# Mutations in a minibinder against a bacterial DUF306 protein

The target is a bacterial DUF306 domain-containing protein, and the binder is a helical minibinder of 90 residues. All structures and effects on binding described here are computed, not measured.

Target sequence: MPRALVFSALVLGLGMVGCQKPSPIVGTWNTTASVKGITFKSVATFEADGTYQEVSTSQIPGAQLTATDMGTWKLEGDKLTCTLTDIVWTFSGTTSERQKAAQERFEKNKQKLLENANAKPTHPIKWNGSNEFTLTDDGVQQVYVKEK

Starting binder: MSSEEIYEELEKKLKKLKEKYKDNPEAKALIEFVEFQNEQMRKFKGRKNSILPRPFFGAASLFYEELDEYSEIKDELKEIMDKIFDLFLE

This is the structural model for those sequences.
């Protein structure tokens, strides 16, 4: 009986480990940037099940690029890891022929673009309250603001 | 060709094209935007996980295809820009 009670306490302790609160990063976040003639808006979604998606829209002269990054996320302390399983680019706002040609160049290079994205998948983040974090990628900062 | 030689060749071709089209505002704007895109791709080579470099690769791809109205510009730049795309993906 005493050994059964100790075992029961250990089982309860293991069960308590499984009752964790959702990560503070779970949700949908916005970031924007602008560099000489290109505007950039991104929406990142982190699901509680560990799935990740980020949709980026770049306004460029005479066209628009929509890029979708898909994969998984993990947050360990202040280190965010996003491991991509797929990237999809869509070109719009110009002729069908030009969009097809640009799409073909993306498709030709997709595997290298995906490999390059996964070469350094972990980035430090810094919280500013519960509704904002800054991601640093090789010295470049992106401020993500939680979508309401 | 080395990375430095590739970009030196690009700079020479862009200088030639800028002079040729100096009195054509649309062509001049296209040439200057190609210059800017390639400078960004050069600057961001080696930042593989950065969101910013990928839009420049995509924008450069579209702008190159938009040069069909200026076939001489496209013909002058085609080979060197193909090498630059390869450098970016290394």
């Amino acid at each position: 009986m005493p050994r059964a009670l100790v075992f029961s306490a250990l089982v309860l302790g293991l069960g308590m480990v499984g009752c964790q609160k959702p990560s503070p990063i779970v949700g949908t976040w916005n970031t924007t940037a602008s560099v000489k003639g290109i505007t950039f808006k991104s929406v990142a979604t982190f699901e509680a099940d560990g799935t990740y998606q980020e949709v980026s829209t770049s306004q460029i002269p005479g066209a628009q690029l929509t890029a979708t990054d898909m994969g998984t996320w993990k947050l360990e302390g202040d280190k965010l890891t996003c491991t991509l399983t797929d990237i999809v680019w869509t070109f719009s706002g110009t002729t069908s022929e030009r969009q097809k040609a640009a799409q073909e160049r993306f498709e030709k290079n997709k595997q290298k673009l995906l490999e390059n994205a996964n070469a350094k998948p972990t980035h430090p983040i810094k919280w500013n309250g519960s509704n904002e974090f800054t991601l640093t990628d090789d010295g470049v900062q992106q401020v993500y603001v939680k979508e309401k | 060709m080395s990375s430095e030689e590739i970009y030196e060749e690009l700079e020479k071709k862009l200088k030639k094209l800028k002079e040729k089209y100096k009195d054509n505002p649309e062509a001049k704007a296209l040439i200057e935007f190609v210059e800017f895109q390639n400078e960004q791709m050069r600057k961001f080579k080696g930042r593989k996980n950065s969101i910013l470099p990928r839009p420049f690769f995509g924008a450069a791809s579209l702008f190159y295809e938009e040069l069909d109205e200026y076939s001489e510009i496209k013909d002058e730049l085609k080979e060197i820009m193909d090498k630059i795309f390869d450098l970016f993906l290394e």

The site spans the target's strands, including Phe40, Asp69 and Trp89, a helical stretch from Arg98 to Ala117, and nearby loops. Each variant is compared with the template, the best design up to that point. Mutated residues belong to the binder, and the partners they contact belong to the target.

## Lys48Leu

Lys48, in the loop before the binder's third helix, rests against target Asn116 and Ala119. The prediction for Lys48Leu is that binding is down, so the template stays. The variant has no reliable docked arrangement to inspect, but leucine may be a poor substitute for a flexible, charged side chain beside a polar amide.

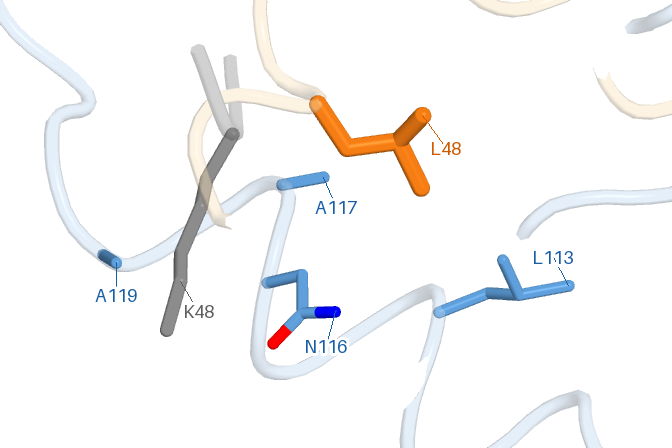
Lys48Leu near Asn116 and Ala119, with the old side chain gray, the new one orange and target residues blue. Dashes in these pictures mark polar contacts in a single prediction; the discussion ignores those that don't recur across predictions.

## Asn49Ser/Ser50Asn/Phe57Tyr

In the same loop, Asn49 hydrogen-bonds to the target backbone at Ala117 and Lys120, while Ser50 grazes Asp137. Phe57, in the third helix, lies against Trp89, Arg105 and Asn109. With these mutations, the binder is predicted to bind better, and the variant becomes the template.

Ser49 now hydrogen-bonds to Asp137, Asn50 meets Leu84, and Tyr57 sits against Trp89 and Leu113. A hydroxyl suits an aspartate partner, and tyrosine preserves the aromatic ring, but no single mutation can be credited.

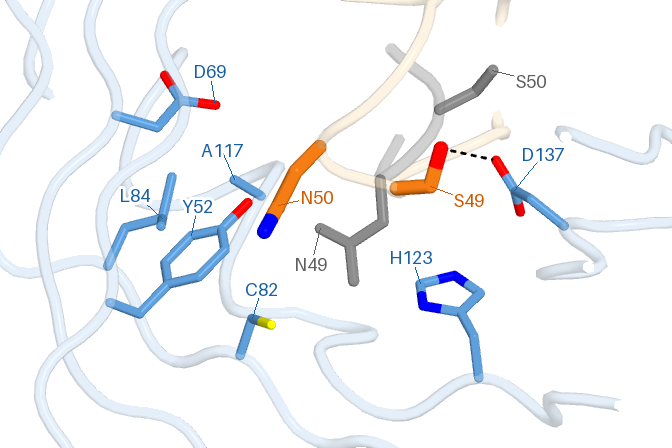
Asn49Ser and Ser50Asn with target Leu84, Ala117, His123 and Asp137.

## Ser49Ala/Phe85Tyr

Ser49 hydrogen-bonds to target Asp137, and Phe85, in the fourth helix, leans on Arg105. The pair is predicted to weaken binding greatly and is dropped. No dependable complex emerges. Alanine lacks the hydroxyl that bonded to Asp137, though the tyrosine may share the blame.

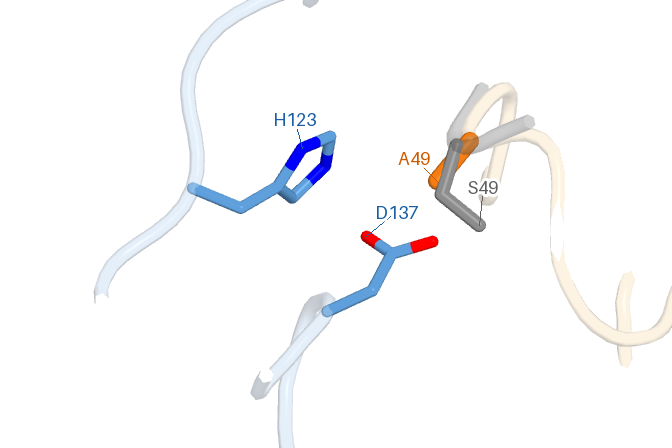
Ser49Ala beside target His123 and Asp137.

## Phe85Tyr

Here the ring against target Arg105 gains a hydroxyl, with Ser49 intact. The computed result is that binding is down, and the template stands. The docking is again uncertain, although the hydroxyl may be hard to accommodate. The smaller loss suggests that Ser49Ala added harm in the preceding variant.

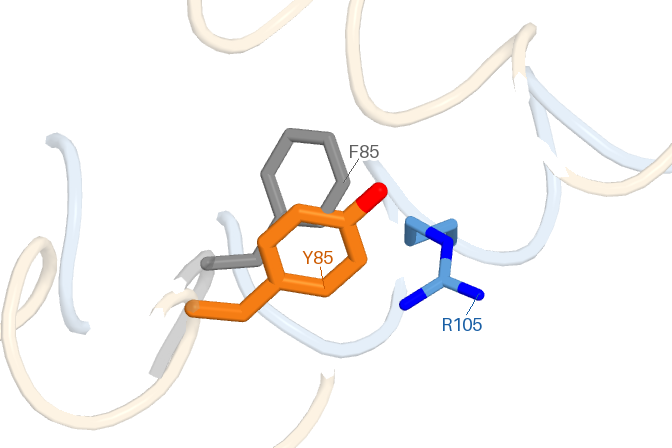
Phe85Tyr beside target Arg105.

## Pro55Arg

Pro55, early in the third helix, touches target Phe40. As for Pro55Arg, the binder ends up binding better in the model, and the mutation is carried forward.

Arg55 keeps the Phe40 contact, reaches Ala67, hydrogen-bonds to Ser56 and forms a salt bridge with Asp69. Arginine probably suits this mixed surface because its hydrocarbon stem can lie along the ring while its charged tip reaches polar groups. Elsewhere, binder Asn50 gains a hydrogen bond to Asp137.

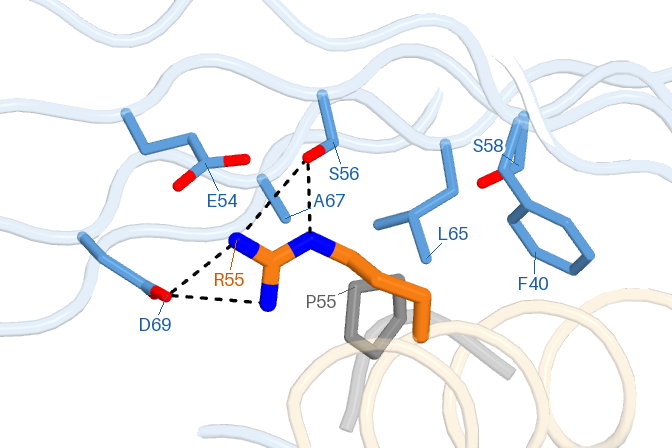
Pro55Arg with target Phe40, Ser56, Ala67 and Asp69.

## Leu52Ala

Leu52, near the start of the third helix, covers target Ala33 and Phe40. Shortening it is predicted to weaken binding, so leucine stays. Ala52 makes no lasting contact, and binder Phe56 loses touch with Val35. A methyl group appears too short to reach this nonpolar patch.

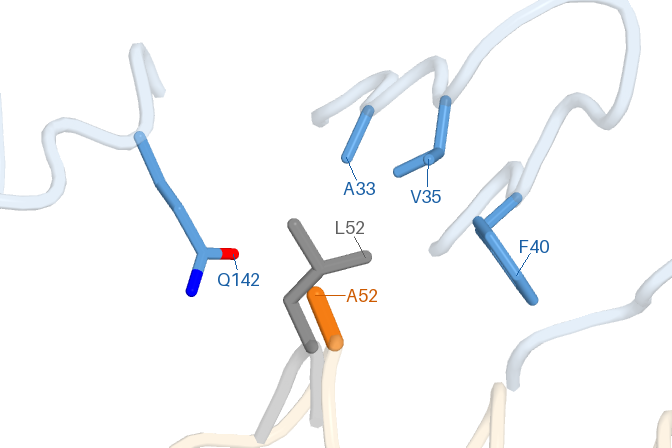
Leu52Ala with target Ala33, Val35 and Phe40.

## Ser49Leu

In the current template, Ser49 rests against target Lys120. The prediction for Ser49Leu is that binding is sharply down, and it is not kept. Leu49 also touches Lys120, so the contacts do not explain the loss. Since alanine also appears unfavorable, the loop may need a small polar residue here.

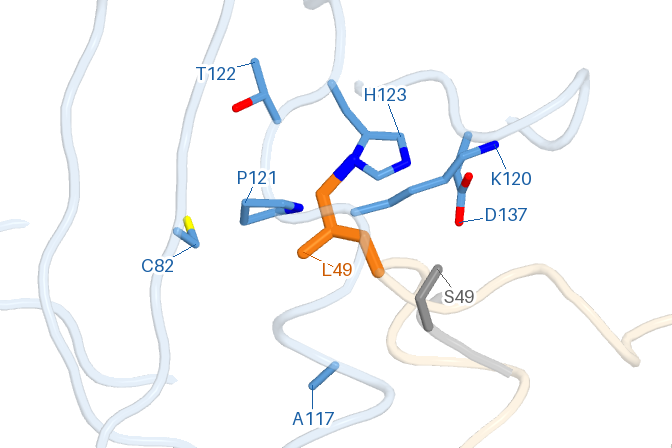
Ser49Leu with target Lys120, His123 and Asp137.

## Ala59Ile/Leu62Ile

In the third helix, Ala59 only brushes target Phe40, Ser58, Ile60 and Leu65, while Leu62 contacts Ile60, Ala63, Gln64 and Phe91. With both isoleucines, the binder is expected to bind better, and this becomes the template.

Ile59 settles against Ser58 and Ile60. Ile62 keeps Ala63 and Phe91 and now faces Thr94, Arg98 and Ala102. Fuller nonpolar packing is a plausible cause, although the two contributions cannot be separated.

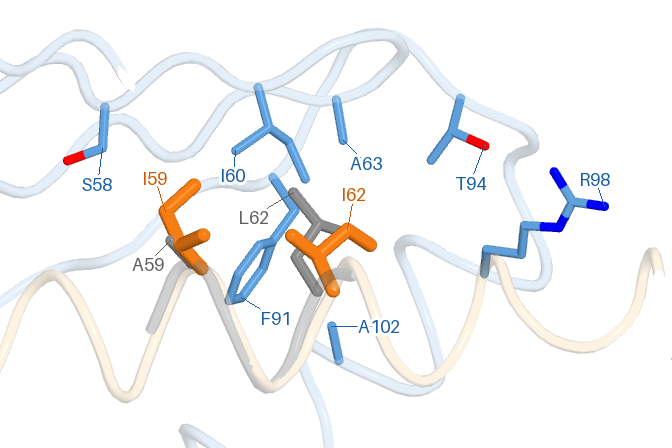
Ala59Ile and Leu62Ile with target Ser58, Ile60, Ala63, Phe91 and Ala102.

## Leu52Glu/Tyr57Phe/Phe85Tyr

Leu52 lies on target Phe40, and Phe85 on Arg105. Tyr57 contacts Trp89 and Leu113 and now hydrogen-bonds to Asn109. Together, the mutations weaken predicted binding severely and are discarded.

Glu52 leaves Phe40 and only skims Val140 and Gln142, Phe57 keeps its packing but loses the hydrogen bond, and Tyr85 stays on Arg105. A charge at the nonpolar patch is probably costly, but Phe85Tyr was already unfavorable alone.

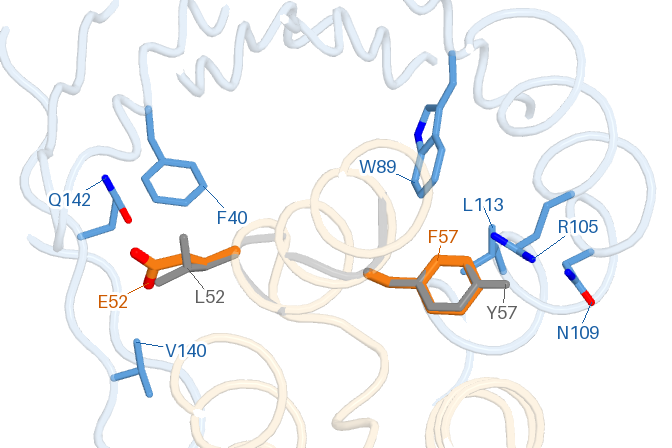
Leu52Glu and Tyr57Phe with target Phe40, Trp89, Asn109 and Leu113.

## Phe44Val/Tyr57Glu/Glu66Arg/Glu69Asp

Phe44, in the second helix, has no stable partner, while Tyr57 contacts target Trp89, Asn109 and Leu113. Later in the third helix, Glu66 lightly touches the region around Thr94 and Arg98, and Glu69 forms a salt bridge with Arg98. The computed outcome is that binding is far down, leaving the template unchanged.

No trustworthy docking is obtained. Possible causes include replacing the ring beside Trp89 with a carboxylate and bringing a positive charge near Arg98.

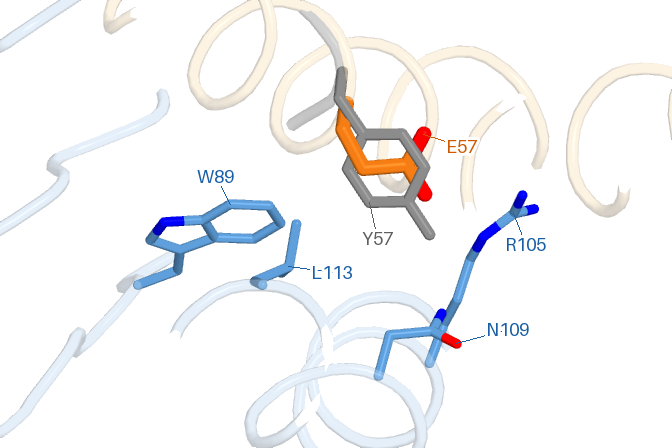
Tyr57Glu with target Trp89, Asn109 and Leu113.

## Ser61Ile

Ser61, midway along the third helix, makes only glancing contact with target Ala102 and Arg105. As for Ser61Ile, the modelled binder ends up binding better, and the mutation joins the template.

Ile61 presses against Phe91 and Arg105. It likely fills nonpolar space that serine left open, outweighing the loss of a salt bridge from binder Glu65 to Arg105 and a hydrogen bond from binder Asn50 to the Asp137 backbone.

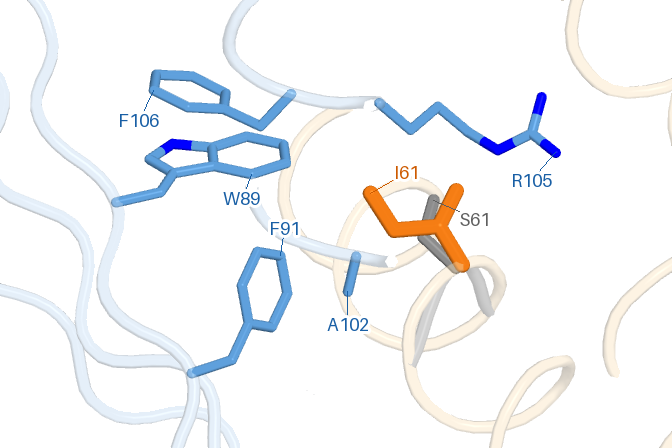
Ser61Ile with target Trp89, Phe91, Ala102, Arg105 and Phe106.

## Arg55Leu/Leu89Lys

Arg55 packs against target Phe40 and bonds to Ser56 and Asp69. Binder Leu89, in the fourth helix, touches Asn109 and Leu113. These mutations are predicted to weaken binding greatly and are set aside.

Leu55 still touches Phe40 and Ser56 but forms neither the hydrogen bond nor the salt bridge. Lys89 trades the leucine's contacts for a place beside target Lys108, where like charges probably repel. Either change could drive the loss.

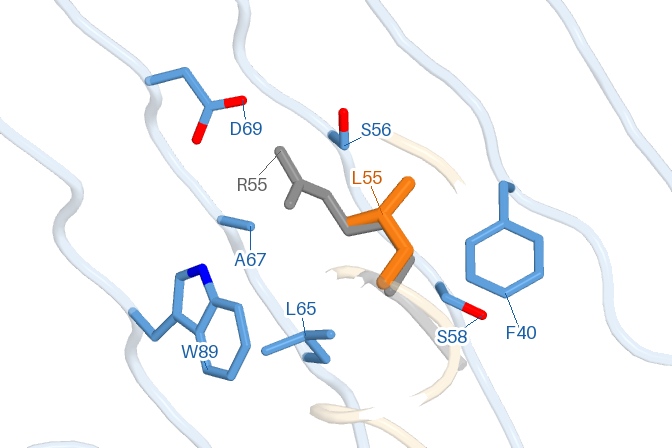
Arg55Leu with target Phe40, Ser56 and Asp69.

## Phe36Met/Ile51Lys/Glu66Ile/Phe85Met

Phe36, in the second helix, touches target Val35 and Lys36, and Ile51, at the start of the third, lies against Glu54. Glu66 now bonds to Thr94 and Arg98, while Phe85 rests on Arg105. The prediction for this set is that binding is up, and it becomes the template.

Lys51 forms a salt bridge with Glu54 and a hydrogen bond with Tyr144. Met36 keeps Lys36, Met85 keeps Arg105, and Ile66 touches Thr94 but gives up the salt bridge. Pairing lysine with an acid is an attractive explanation, though no variant isolates it.

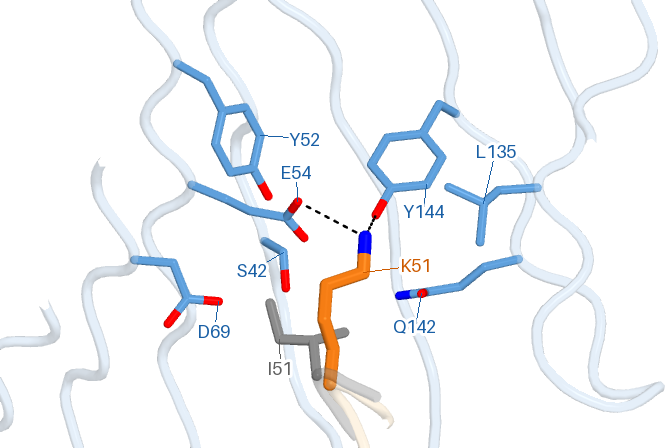
Ile51Lys with target Glu54 and Tyr144.

## Lys28Met/Glu69Asp

Lys28, in the second helix, makes no sustained target contact, and Glu69 pairs with target Arg98. With this pair, the binder is predicted to bind about as well as before, so the template is retained. Met28 also stays off the target, and Asp69 of the binder preserves the salt bridge. Charge seems to matter more than length at this position.

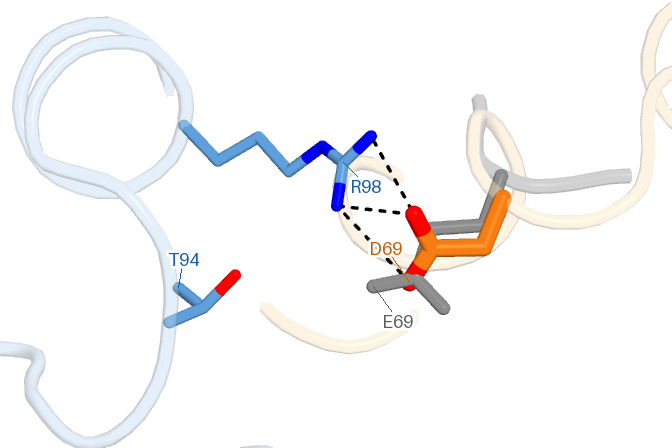
Glu69Asp with target Thr94 and Arg98.

## Leu52Ile

Leu52 now covers target Ala33, Val35 and Phe40. Switching to its isomer leaves predicted binding about as it is, and leucine is kept. Ile52 holds Ala33 and exchanges the other partners for Gln142. Unlike alanine or glutamate, it presumably supplies enough nonpolar bulk.

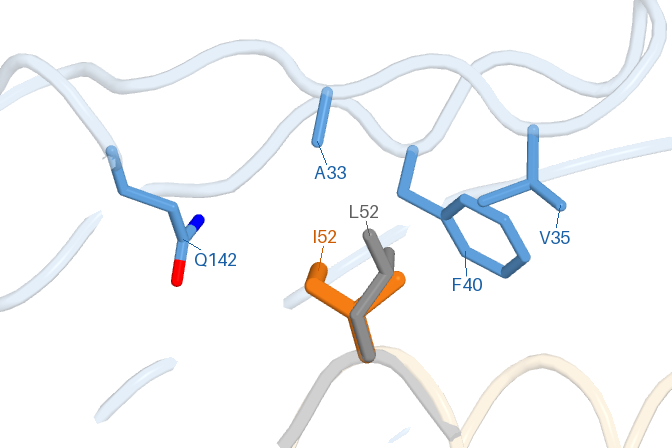
Leu52Ile with target Ala33, Val35, Phe40 and Gln142.

## Ser49Gly/Ile61Asp/Tyr64Lys

Ser49 now only grazes target Asn116, Ala117 and Lys120, and Tyr64, in the third helix, skims Arg105. Ile61 nestles among Trp89, Phe91, Ala102, Arg105 and Phe106. The modelled result is that binding is steeply down, and the variant is dropped.

The binder shifts on the target, and none of the new residues holds a contact. Burying aspartate in an aromatic pocket is a likely cause, though glycine may also loosen the loop and lysine may repel Arg105.

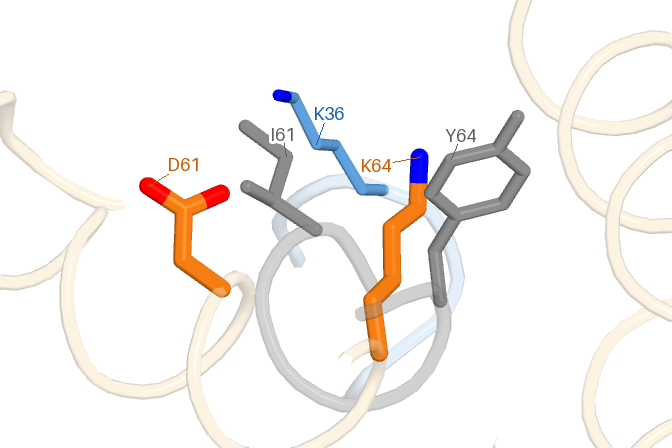
Ile61Asp and Tyr64Lys, with the old binder laid onto the new pose and target Lys36 drawn.

## Arg47Lys

Arg47, in the binder's loop, lies at the fringe of target Asp137, Asp138 and Val140. As for Arg47Lys, the binder is expected to bind about as well as before, and arginine stays. Lys47 only brushes Asp138, so exchanging positive side chains at this loose contact probably changes little.

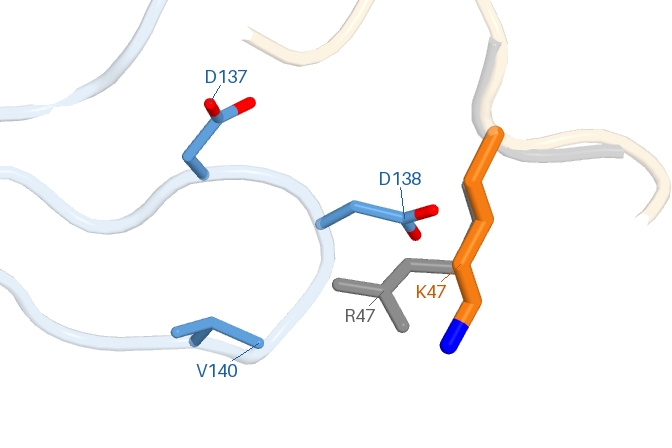
Arg47Lys with target Asp137, Asp138 and Val140.

## Arg47Lys/Leu52Ile/Glu69Asp

Arg47 borders target Asp138, Leu52 covers Ala33, Val35 and Phe40, and Glu69 pairs with Arg98. Combining the mutations leaves computed binding essentially as it is, and the template holds. Lys47 remains peripheral, Ile52 touches Ala33 and Gln142, and binder Asp69 keeps the salt bridge. Each preserves its side chain's chemical character, which likely explains the tolerance.

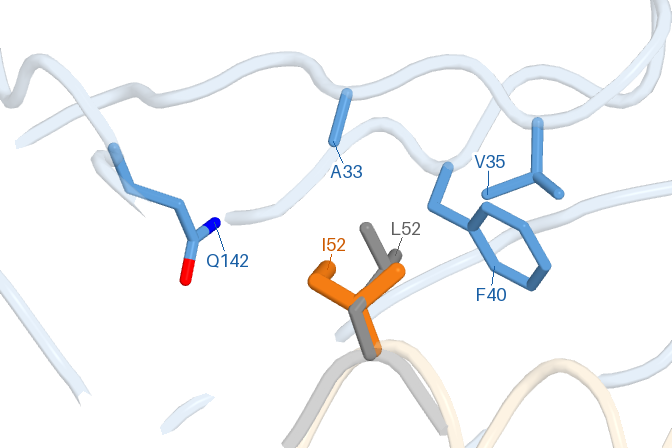
Leu52Ile in the combined variant, with target Ala33, Val35, Phe40 and Gln142.

## The resulting design

The best design is the template formed by Phe36Met/Ile51Lys/Glu66Ile/Phe85Met, which also carries Asn49Ser/Ser50Asn/Phe57Tyr, Pro55Arg, Ala59Ile/Leu62Ile and Ser61Ile. It is predicted to bind far better than the starting binder, and its interface is modelled with confidence.

Final binder: MSSEEIYEELEKKLKKLKEKYKDNPEAKALIEFVEMQNEQMRKFKGRKSNKLPRRFYGIAIIFYEILDEYSEIKDELKEIMDKIMDLFLE

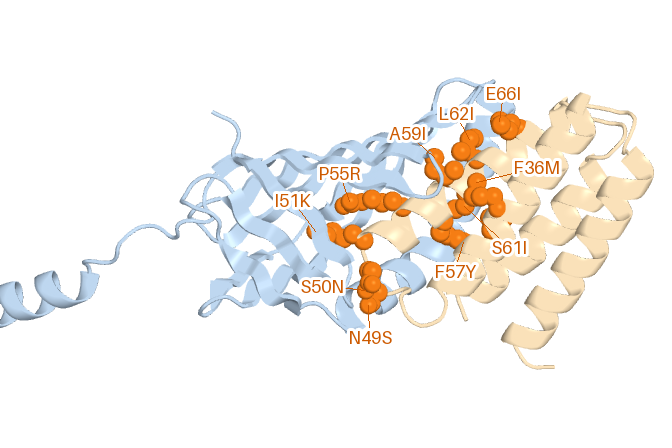
The final complex, with the target pale blue, the binder pale orange and side chains that differ from the start as orange spheres.

## What the target wants

The predictions favor an interface carried by the binder's third helix. Its nonpolar face has leucine or isoleucine at 52 near target Ala33, isoleucine at 59 and 62 toward Ile60 and Phe91, and isoleucine at 61 in the pocket of Trp89, Phe91 and Phe106. Tyrosine at 57 combines packing on Trp89 with a hydrogen bond to Asn109.

They also favor complementary charges: Arg55 and Lys51 facing target Glu54 and Asp69, and either acid at binder position 69 facing Arg98. Support is clearest for Arg55 and Ile61, each of which improves predicted binding alone. In the loop, Lys48 and Ser49 are best kept, while 47 accepts arginine or lysine.

The predictions argue against leucine at 48 or 49, alanine at 52 and tyrosine at 85. On weaker evidence from combined mutations, they also disfavor acids at 52, 57 or 61, removing the charge at 55, and positive charges at 64, 66 or 89 beside the target's basic helix.